# Shaping a nanobody against a DUF3037 protein

The starting design is a 118-residue nanobody that sits across a helix of its target, a DUF3037 domain-containing protein from Actinomycetes, and reaches the neighboring strands and loop.

Target sequence: MTRDVYEYAVIRVVPKVERGELINAGVLLYCQPRDYLCARVGLDPVRLRALDPHADVDAVCRALEAYELACGERSGPLAGEPLGGRFRWLTAPRSTIVQTGPVHAGLTTDPDTELARLFDKLVRV

Starting design: QVQLVESGGGLVQPGGSLRLSCAASGFTFSLFIMNWYRQVPGQGLEWVTSIGRYGTTMYADSVKGRFTVSRDNPKSTVSLQMNSLKPEDTGVYYCMALRRADTKIKHWGQGTQVTVSS

Folding the sequences together gives this model.
């Protein structure tokens, strides 16, 4: 099996951006040789409300879901963009409540399995 | 088994409206991202809109402000309200269900024809 280079970023929730406190709530993964871009998201509302008791959990869930929707196939929401450009746009530094962390690289034989592994390692408690 | 059945297509004049519906069965509808695509004559398959499990919507630029997607999880349906229709909207409209946890699970409908002409 061929190992291919991939890149990923954690999708994180920063309830009060000026305080810099955060929780991990998803993973975004790009594997150019496989023409693969996908995100998995999952929010623990107890942890979110521990950081901000007034957090709008539904709004945060919708913002996280936007990352999943933006990872559509070539004919998806960003169909005019190569997947690499779409990944760079999604991982651009932002000061929004839902944002990505830094981009990291790895090797995999199966990006779907790797996304699941990273999600379990980095997002699940 | 798994079925997605589109309905509501037809012939309409420019500026008119249509409401498409997609009825789902044979899978847990609430776990899927629902999508509308269209096949325009002489062109490839074009993404139109998506609606996520939590109700987040996205639209192709060509339909923003004119089309509205919605879902009814208890009835296992997704709908597309199409207003201010143009001849360029002519095509076969397909709904597609995508499960977030496995990008290889996609279910497609059979399509419904929308024709916009005077």
């Amino acid at each position: 099996m061929t190992r291919d280079v991939y890149e990923y970023a954690v999708i994180r929730v920063v309830p009060k951006v000026e305080r810099g406190e955060l929780i991990n709530a998803g993973v975004l993964l790009y594997c150019q040789p496989r023409d693969y871009l996908c995100a998995r998201v999952g929010l623990d509302p107890v942890r979110l409300r521990a950081l901000d008791p007034h957090a709008d959990v539904d709004a945060v869930c919708r913002a996280l879901e936007a990352y999943e929707l933006a990872c559509g196939e070539r004919s998806g929401p960003l169909a005019g963009e190569p997947l690499g450009g779409r990944f760079r746009w999604l991982t651009a530094p932002r000061s929004t409540i839902v944002q990505t962390g830094p981009v990291h690289a790895g090797l995999t034989t199966d990006p779907d399995t790797e996304l699941a592994r990273l999600f379990d390692k980095l997002v699940r408690v | 088994q798994v079925q997605l059945v589109e309905s509501g297509g037809g012939l309409v004049q420019p500026g008119g409206s249509l409401r498409l519906s997609c009825a789902a069965s044979g899978f847990t509808f609430s776990l899927f991202i629902m999508n509308w695509y269209r096949q325009v004559p002489g062109q490839g398959l074009e993404w139109v809109t998506s609606i996520g499990r939590y109700g987040t919507t996205m639209y192709a630029d060509s339909v923003k402000g004119r089309f509205t997607v919605s879902r009814d999880n208890p009835k296992s349906t997704v709908s597309l309200q199409m207003n201010s229709l143009k001849p360029e909207d002519t095509g076969v409209y397909y709904c597609m269900a995508l499960r977030r946890a496995d990008t290889k699970i996609k279910h497609w409908g059979q399509g419904t024809q929308v024709t916009v002409s005077s």

All structures and binding effects here are inferred by computation, not observed in experiments. Residues are numbered sequentially along each chain, with no antibody scheme, and every substitution is in the binder.

The binder's CDR2 loop lies along the target helix, with R53, Y54 and T56 gathered at the target's E65 and M58 resting on its A66, L69 and A70. From CDR3, R100 and K106 form salt bridges with the target's E68 and E73, while T103 meets its C38 and D112. CDR1 contributes I33 against the target's L69, and the framework residues Y37 and W47 lean on the target's loop around S75.

## CDR3 and CDR2 along the strand and helix

The binder's A101 only grazes the target's R40, so what does A101V do? The substitution is predicted to be harmless but no help, and the starting design stays. V101 makes a backbone hydrogen bond to R40, but its short, branched side chain seems to add little.

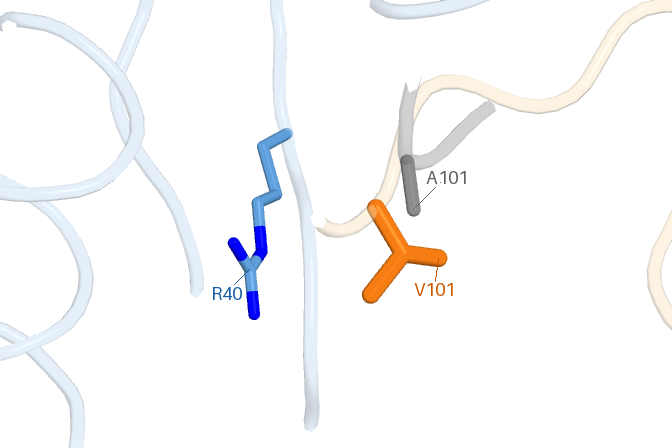
A101V beside the target's R40, with the old side chain in gray, the new one in orange and the target in blue. Only one of the repeated predictions is pictured each time, with dashes for its possible hydrogen bonds; some don't hold up in repeat predictions, and the text doesn't count them.

In CDR2, G52 lies lightly against the target's E65 and L69, while T56 hydrogen-bonds to E65 and the backbone of R62 and packs on E65, A66 and L69. What follows from G52S with T56Q? This design is predicted to bind far worse, and no reliable pose emerges. Both residues grow, so crowding against the helix is plausible, though neither can be blamed alone.

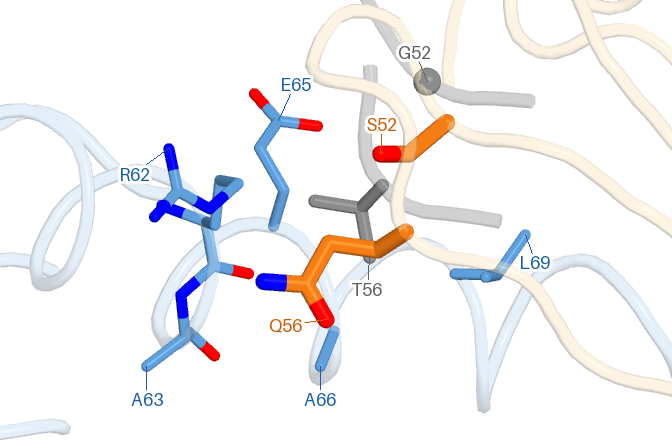
G52S and T56Q with the target's R62, E65, A66 and L69.

What about A101F, which puts a ring where alanine scarcely reaches the target's R40? It is predicted to be helpful, and this becomes the best design so far. F101 packs on R40, probably because a flat aromatic face suits arginine's long side chain. Elsewhere, the binder's W47 trades the target's G76 and P77 for R74, and its R53 loses the salt bridge to E65.

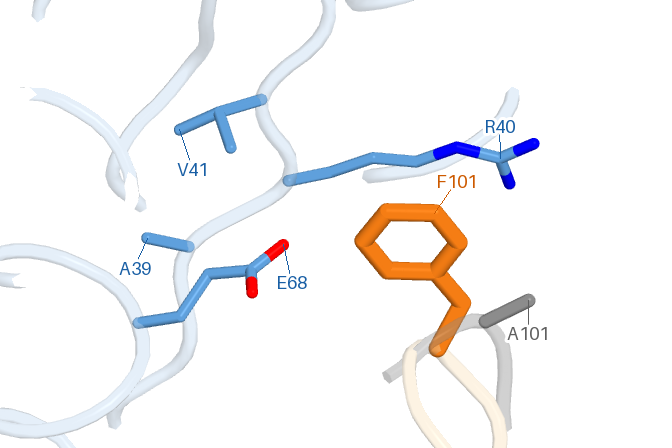
A101F with the target's A39, R40, V41 and E68.

The binder's R53 now holds the target's E65 only through a backbone hydrogen bond, and G55 just brushes E65. How do R53D and G55D fare together? The design is predicted to bind better, and both substitutions are carried forward. The backbone bond survives, D55 stays marginal, and the binder's K104 gains a salt bridge to the target's D110. The local contacts do not explain why added negative charge helps near a glutamate, and the credit cannot be divided.

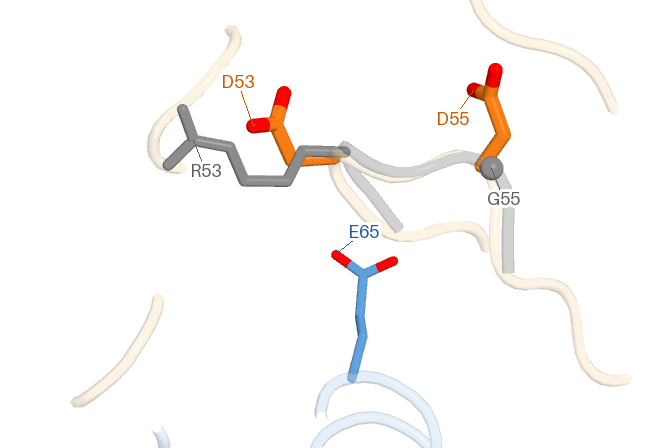
R53D and G55D near the target's E65.

## CDR2 against the helix face

The binder's T56 still bonds to the target's R62 and E65 and packs on A66 and L69. What does T56R make of that spot? The substitution is predicted to be very harmful, leaving no trustworthy pose. Arginine could in principle pair with E65, but it is probably too long for so close a fit.

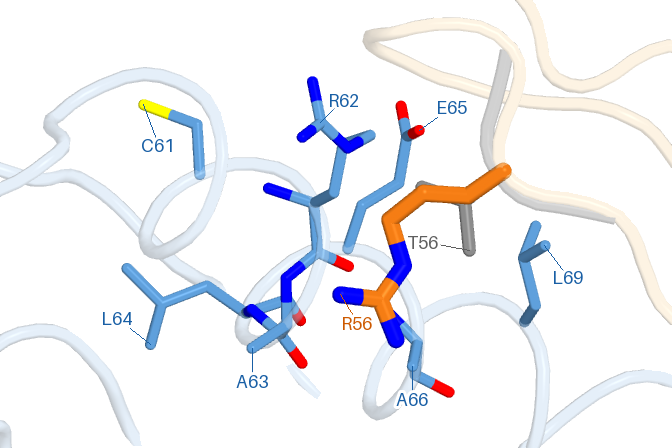
T56R laid onto the earlier design's pose, with the target's helix from C61 to L69.

And T56S, which keeps the hydroxyl of that same threonine but drops its methyl group? It is predicted to bind worse, so threonine stays. S56 preserves the hydrogen bonds, but both it and the binder's M58 lose the target's A66. Other contacts shift too, including loss of the bridge from the binder's K104 to D110. The methyl appears to fill useful space.

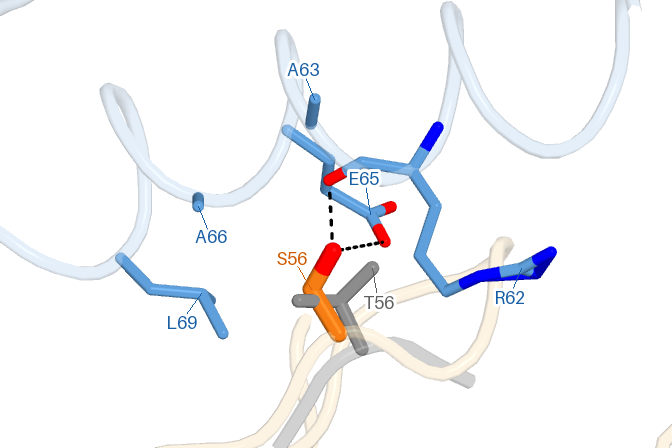
T56S with the target's R62, E65, A66 and L69.

What happens with G52D alone, at the glycine that skims the target's E65 and L69? The design is predicted to bind much worse than the best design so far, and its placement is uncertain. Aspartate adds bulk and negative charge near E65. Since the design with serine here also lost its pose, lack of room is a reasonable guess.

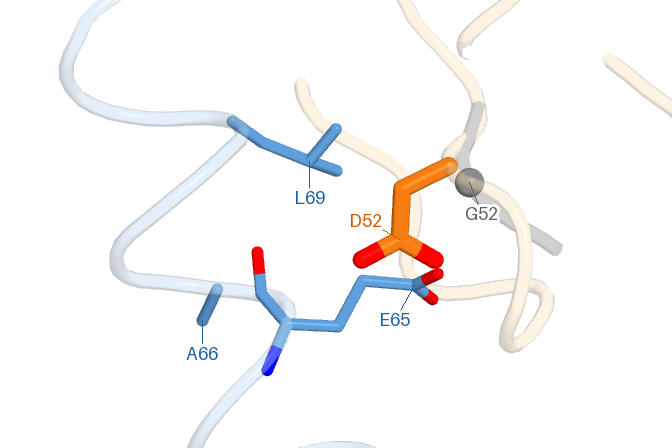
G52D laid onto the earlier design's pose, with the target's E65, A66 and L69.

T56I keeps threonine's branching but removes the hydroxyl that bonds to the target's R62 and E65. How does that trade work out? A large harmful effect is predicted. I56 packs on R62, E65, A66 and L69 and retains the backbone bond to E65, but the side-chain hydrogen bonds vanish and the binder's M58 leaves A66. Packing alone apparently cannot replace them.

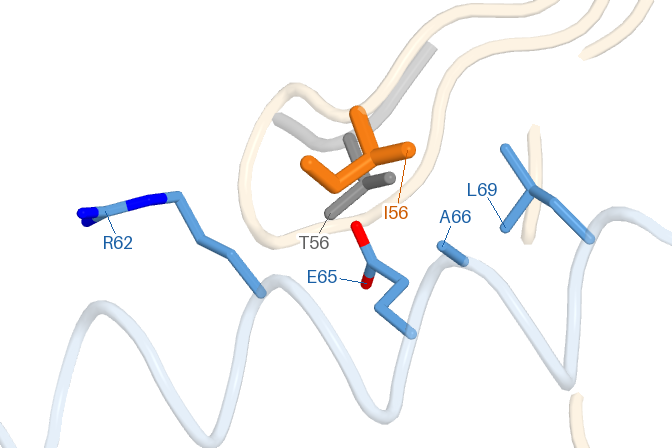
T56I with the target's R62, E65, A66 and L69.

What of T56E, a longer polar residue in threonine's place between the target's R62 and E65? This design is also predicted to bind far worse, with no dependable pose. Glutamate risks repelling E65, but arginine fares badly too, so length is the likelier common problem.

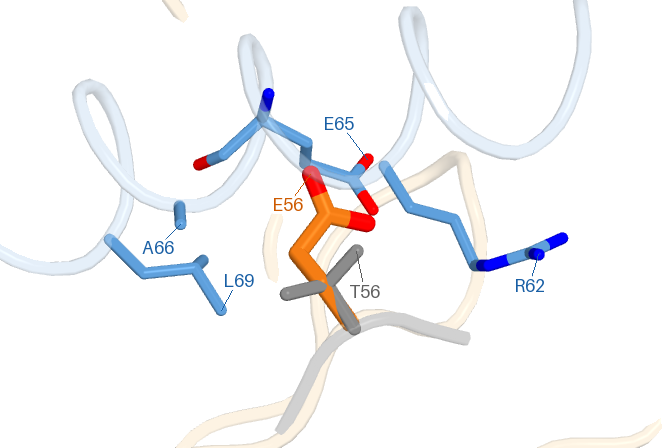
T56E laid onto the earlier design's pose, with the target's R62, E65, A66 and L69.

## The flanks of CDR2 and the CDR3 loop

The binder's I51 hardly touches the target's L69, and its D102 sits close to the like-charged D112 of the target. What comes of I51W with D102H? The pair is predicted to be strongly harmful, and the complex has no convincing arrangement. Histidine removes the like charge, but tryptophan may distort the base of CDR2. Their effects cannot be separated.

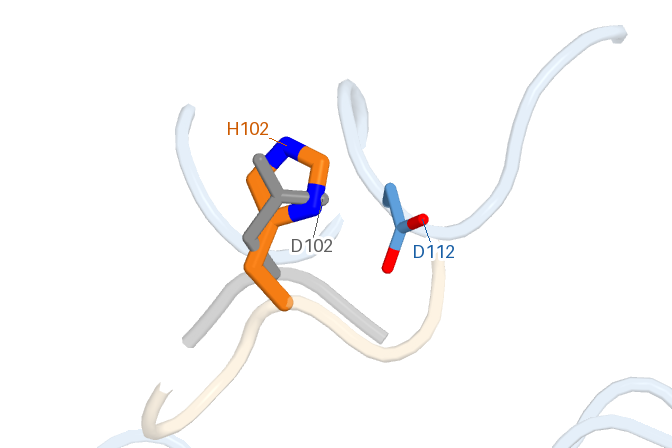
D102H laid onto the earlier design's pose, with the target's D112.

In the best design so far, F101 packs on the target's R40 and E68. What does F101L do there? Predicted binding is much worse. L101 still meets R40 but loses E68. Together with the valine result, this suggests that the site rewards a broad ring more than hydrophobicity alone.

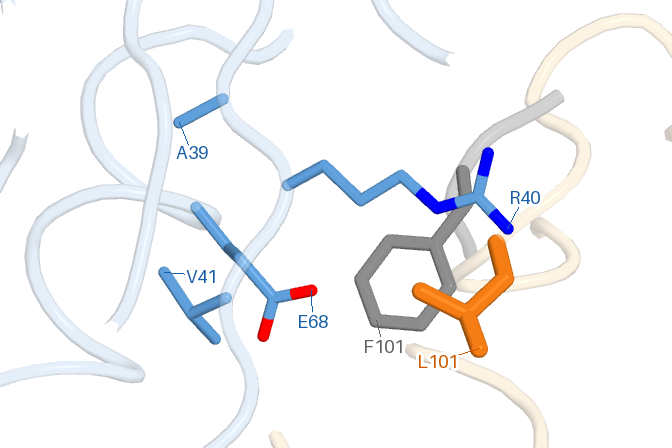
F101L with the target's A39, R40, V41 and E68.

The binder's Y54 packs on the target's C61 and E65 and makes a backbone hydrogen bond to E65. How much does Y54A matter? It is predicted to be very harmful. A54 only grazes R62 and E65, and the pose shifts, so the ring probably helps seat CDR2 on the helix.

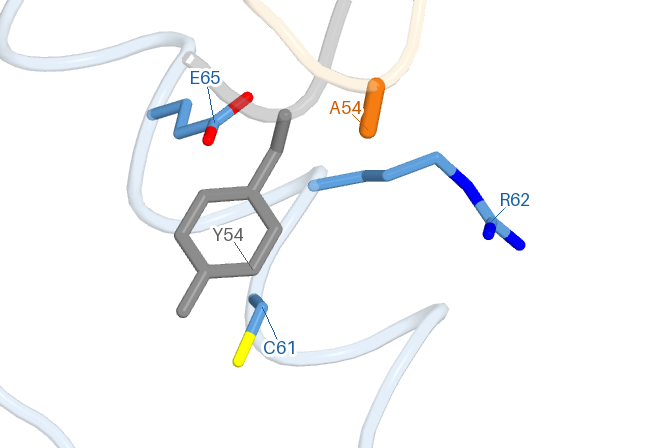
Y54A with the target's C61, R62 and E65.

In CDR3, R100 forms a salt bridge with the target's E68, and T103 packs on its C38. What if both turn hydrophobic, through R100L and T103V? The design is predicted to bind far worse and finds no credible pose. Leucine cannot make the salt bridge, which is a likely cause, although valine may contribute.

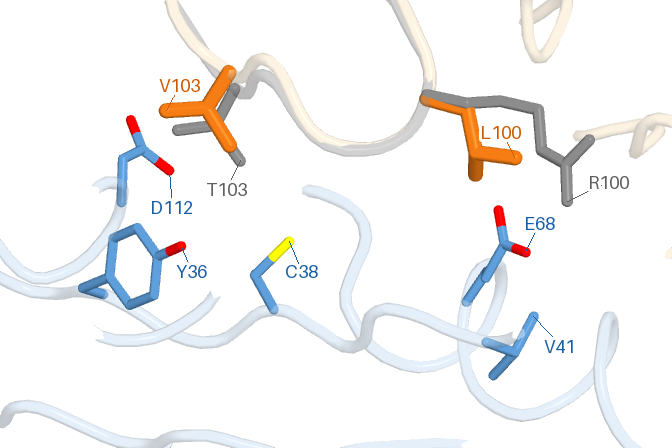
R100L and T103V laid onto the earlier design's pose, with the target's Y36, C38, E68 and D112.

Now take T56I again, at the threonine bonded to the target's R62 and E65, and add D102Y at the aspartate near the target's D112. Where does that land? It is predicted to bind worse than the best design so far, though by less than T56I alone. I56 again lacks the side-chain hydrogen bonds, while Y102 lightly touches the target's R40 and the binder's R100 gains packing on E68. D102Y seems to offset some damage, perhaps by removing the repulsion.

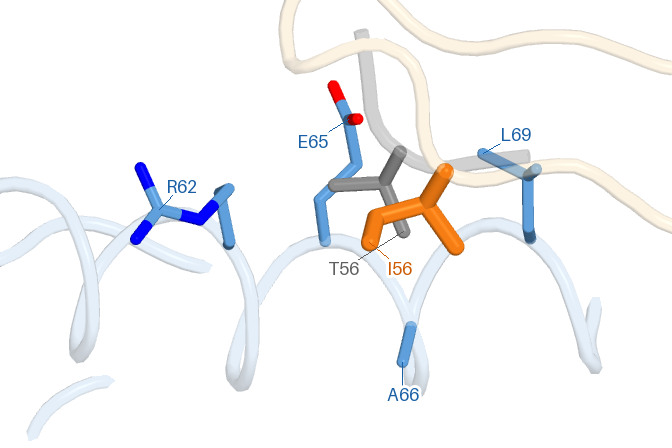
T56I with the target's R62, E65, A66 and L69.

The binder's S50 makes only glancing contact with the target's L69, and K104 bridges to the target's D110. What do S50M and K104Y do together? They are predicted to be highly harmful, and the binder cannot be placed reliably. Methionine may crowd the helix and tyrosine gives up a charge pair, so either could be responsible.

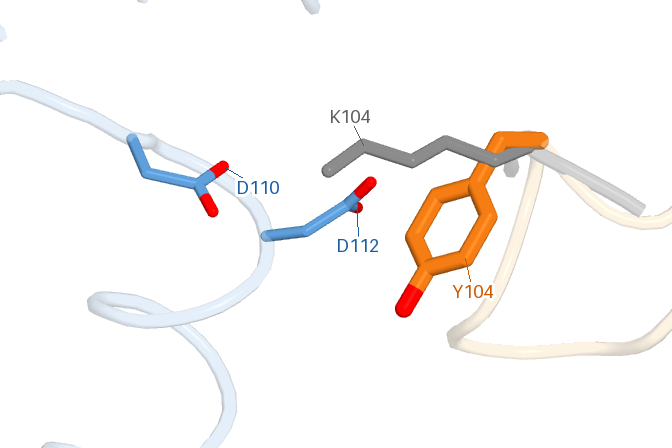
K104Y laid onto the earlier design's pose, with the target's D110 and D112.

What about R100F by itself, swapping the binder's salt bridge to the target's E68 for a ring? This design is predicted to bind much worse, again without a settled pose. As with leucine, the positive charge is gone, which suggests that E68 needs a charged partner here.

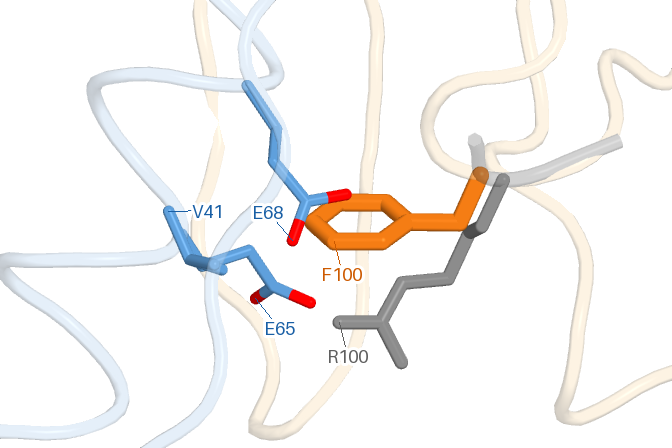
R100F laid onto the earlier design's pose, with the target's V41, E65 and E68.

The binder's D102 still sits near the target's D112, negative beside negative. What does D102S do on its own? It is predicted to be helpful, and it is kept. S102 barely meets the target's C38, so the benefit probably comes from relieved repulsion. The binder's K104 leaves the target's D110 and now bridges to D112.

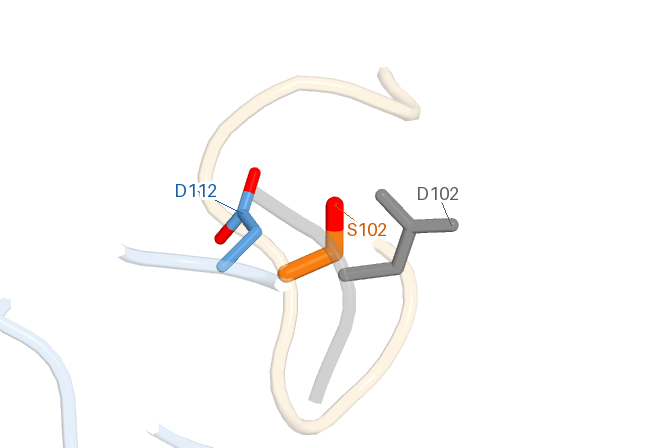
D102S near the target's D112.

## The whole interface

The best design overall carries R53D, G55D, A101F and D102S. It is predicted to bind far better than the starting design, and its modelled interface is confident.

Final design: QVQLVESGGGLVQPGGSLRLSCAASGFTFSLFIMNWYRQVPGQGLEWVTSIGDYDTTMYADSVKGRFTVSRDNPKSTVSLQMNSLKPEDTGVYYCMALRRFSTKIKHWGQGTQVTVSS

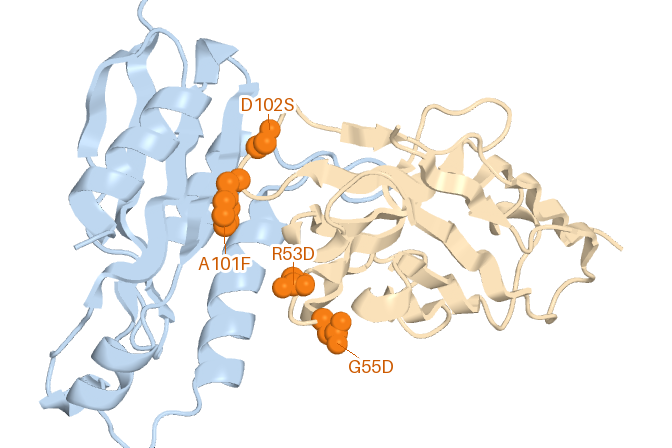
The final complex, with the target in pale blue, the binder in pale orange and the side chains that differ from the start as orange spheres.

Along the target helix, the predictions favor threonine at binder position 56, whose hydroxyl bonds to the target's R62 and E65 while its methyl helps pack against A66. They also favor a ring at 54 against the target's C61 and E65, and glycine at 52. The binder's I33 and M58 cover the target's L69, though neither is varied here. Aspartates at 53 and 55 are favored as a pair, for unclear reasons.

In CDR3, the predictions favor arginine at 100 for the target's E68, an aromatic residue at 101 across its R40 and E68, and a neutral residue such as serine at 102. The binder's K104 and K106 supply positive partners for the target's D112 and E73. They argue against long or purely hydrophobic side chains at 56, loss of the rings at 54 or 101, loss of the charge at 100, and an acid beside the target's D112. Added bulk at 50 to 52 also looks risky, although only G52D tests it alone.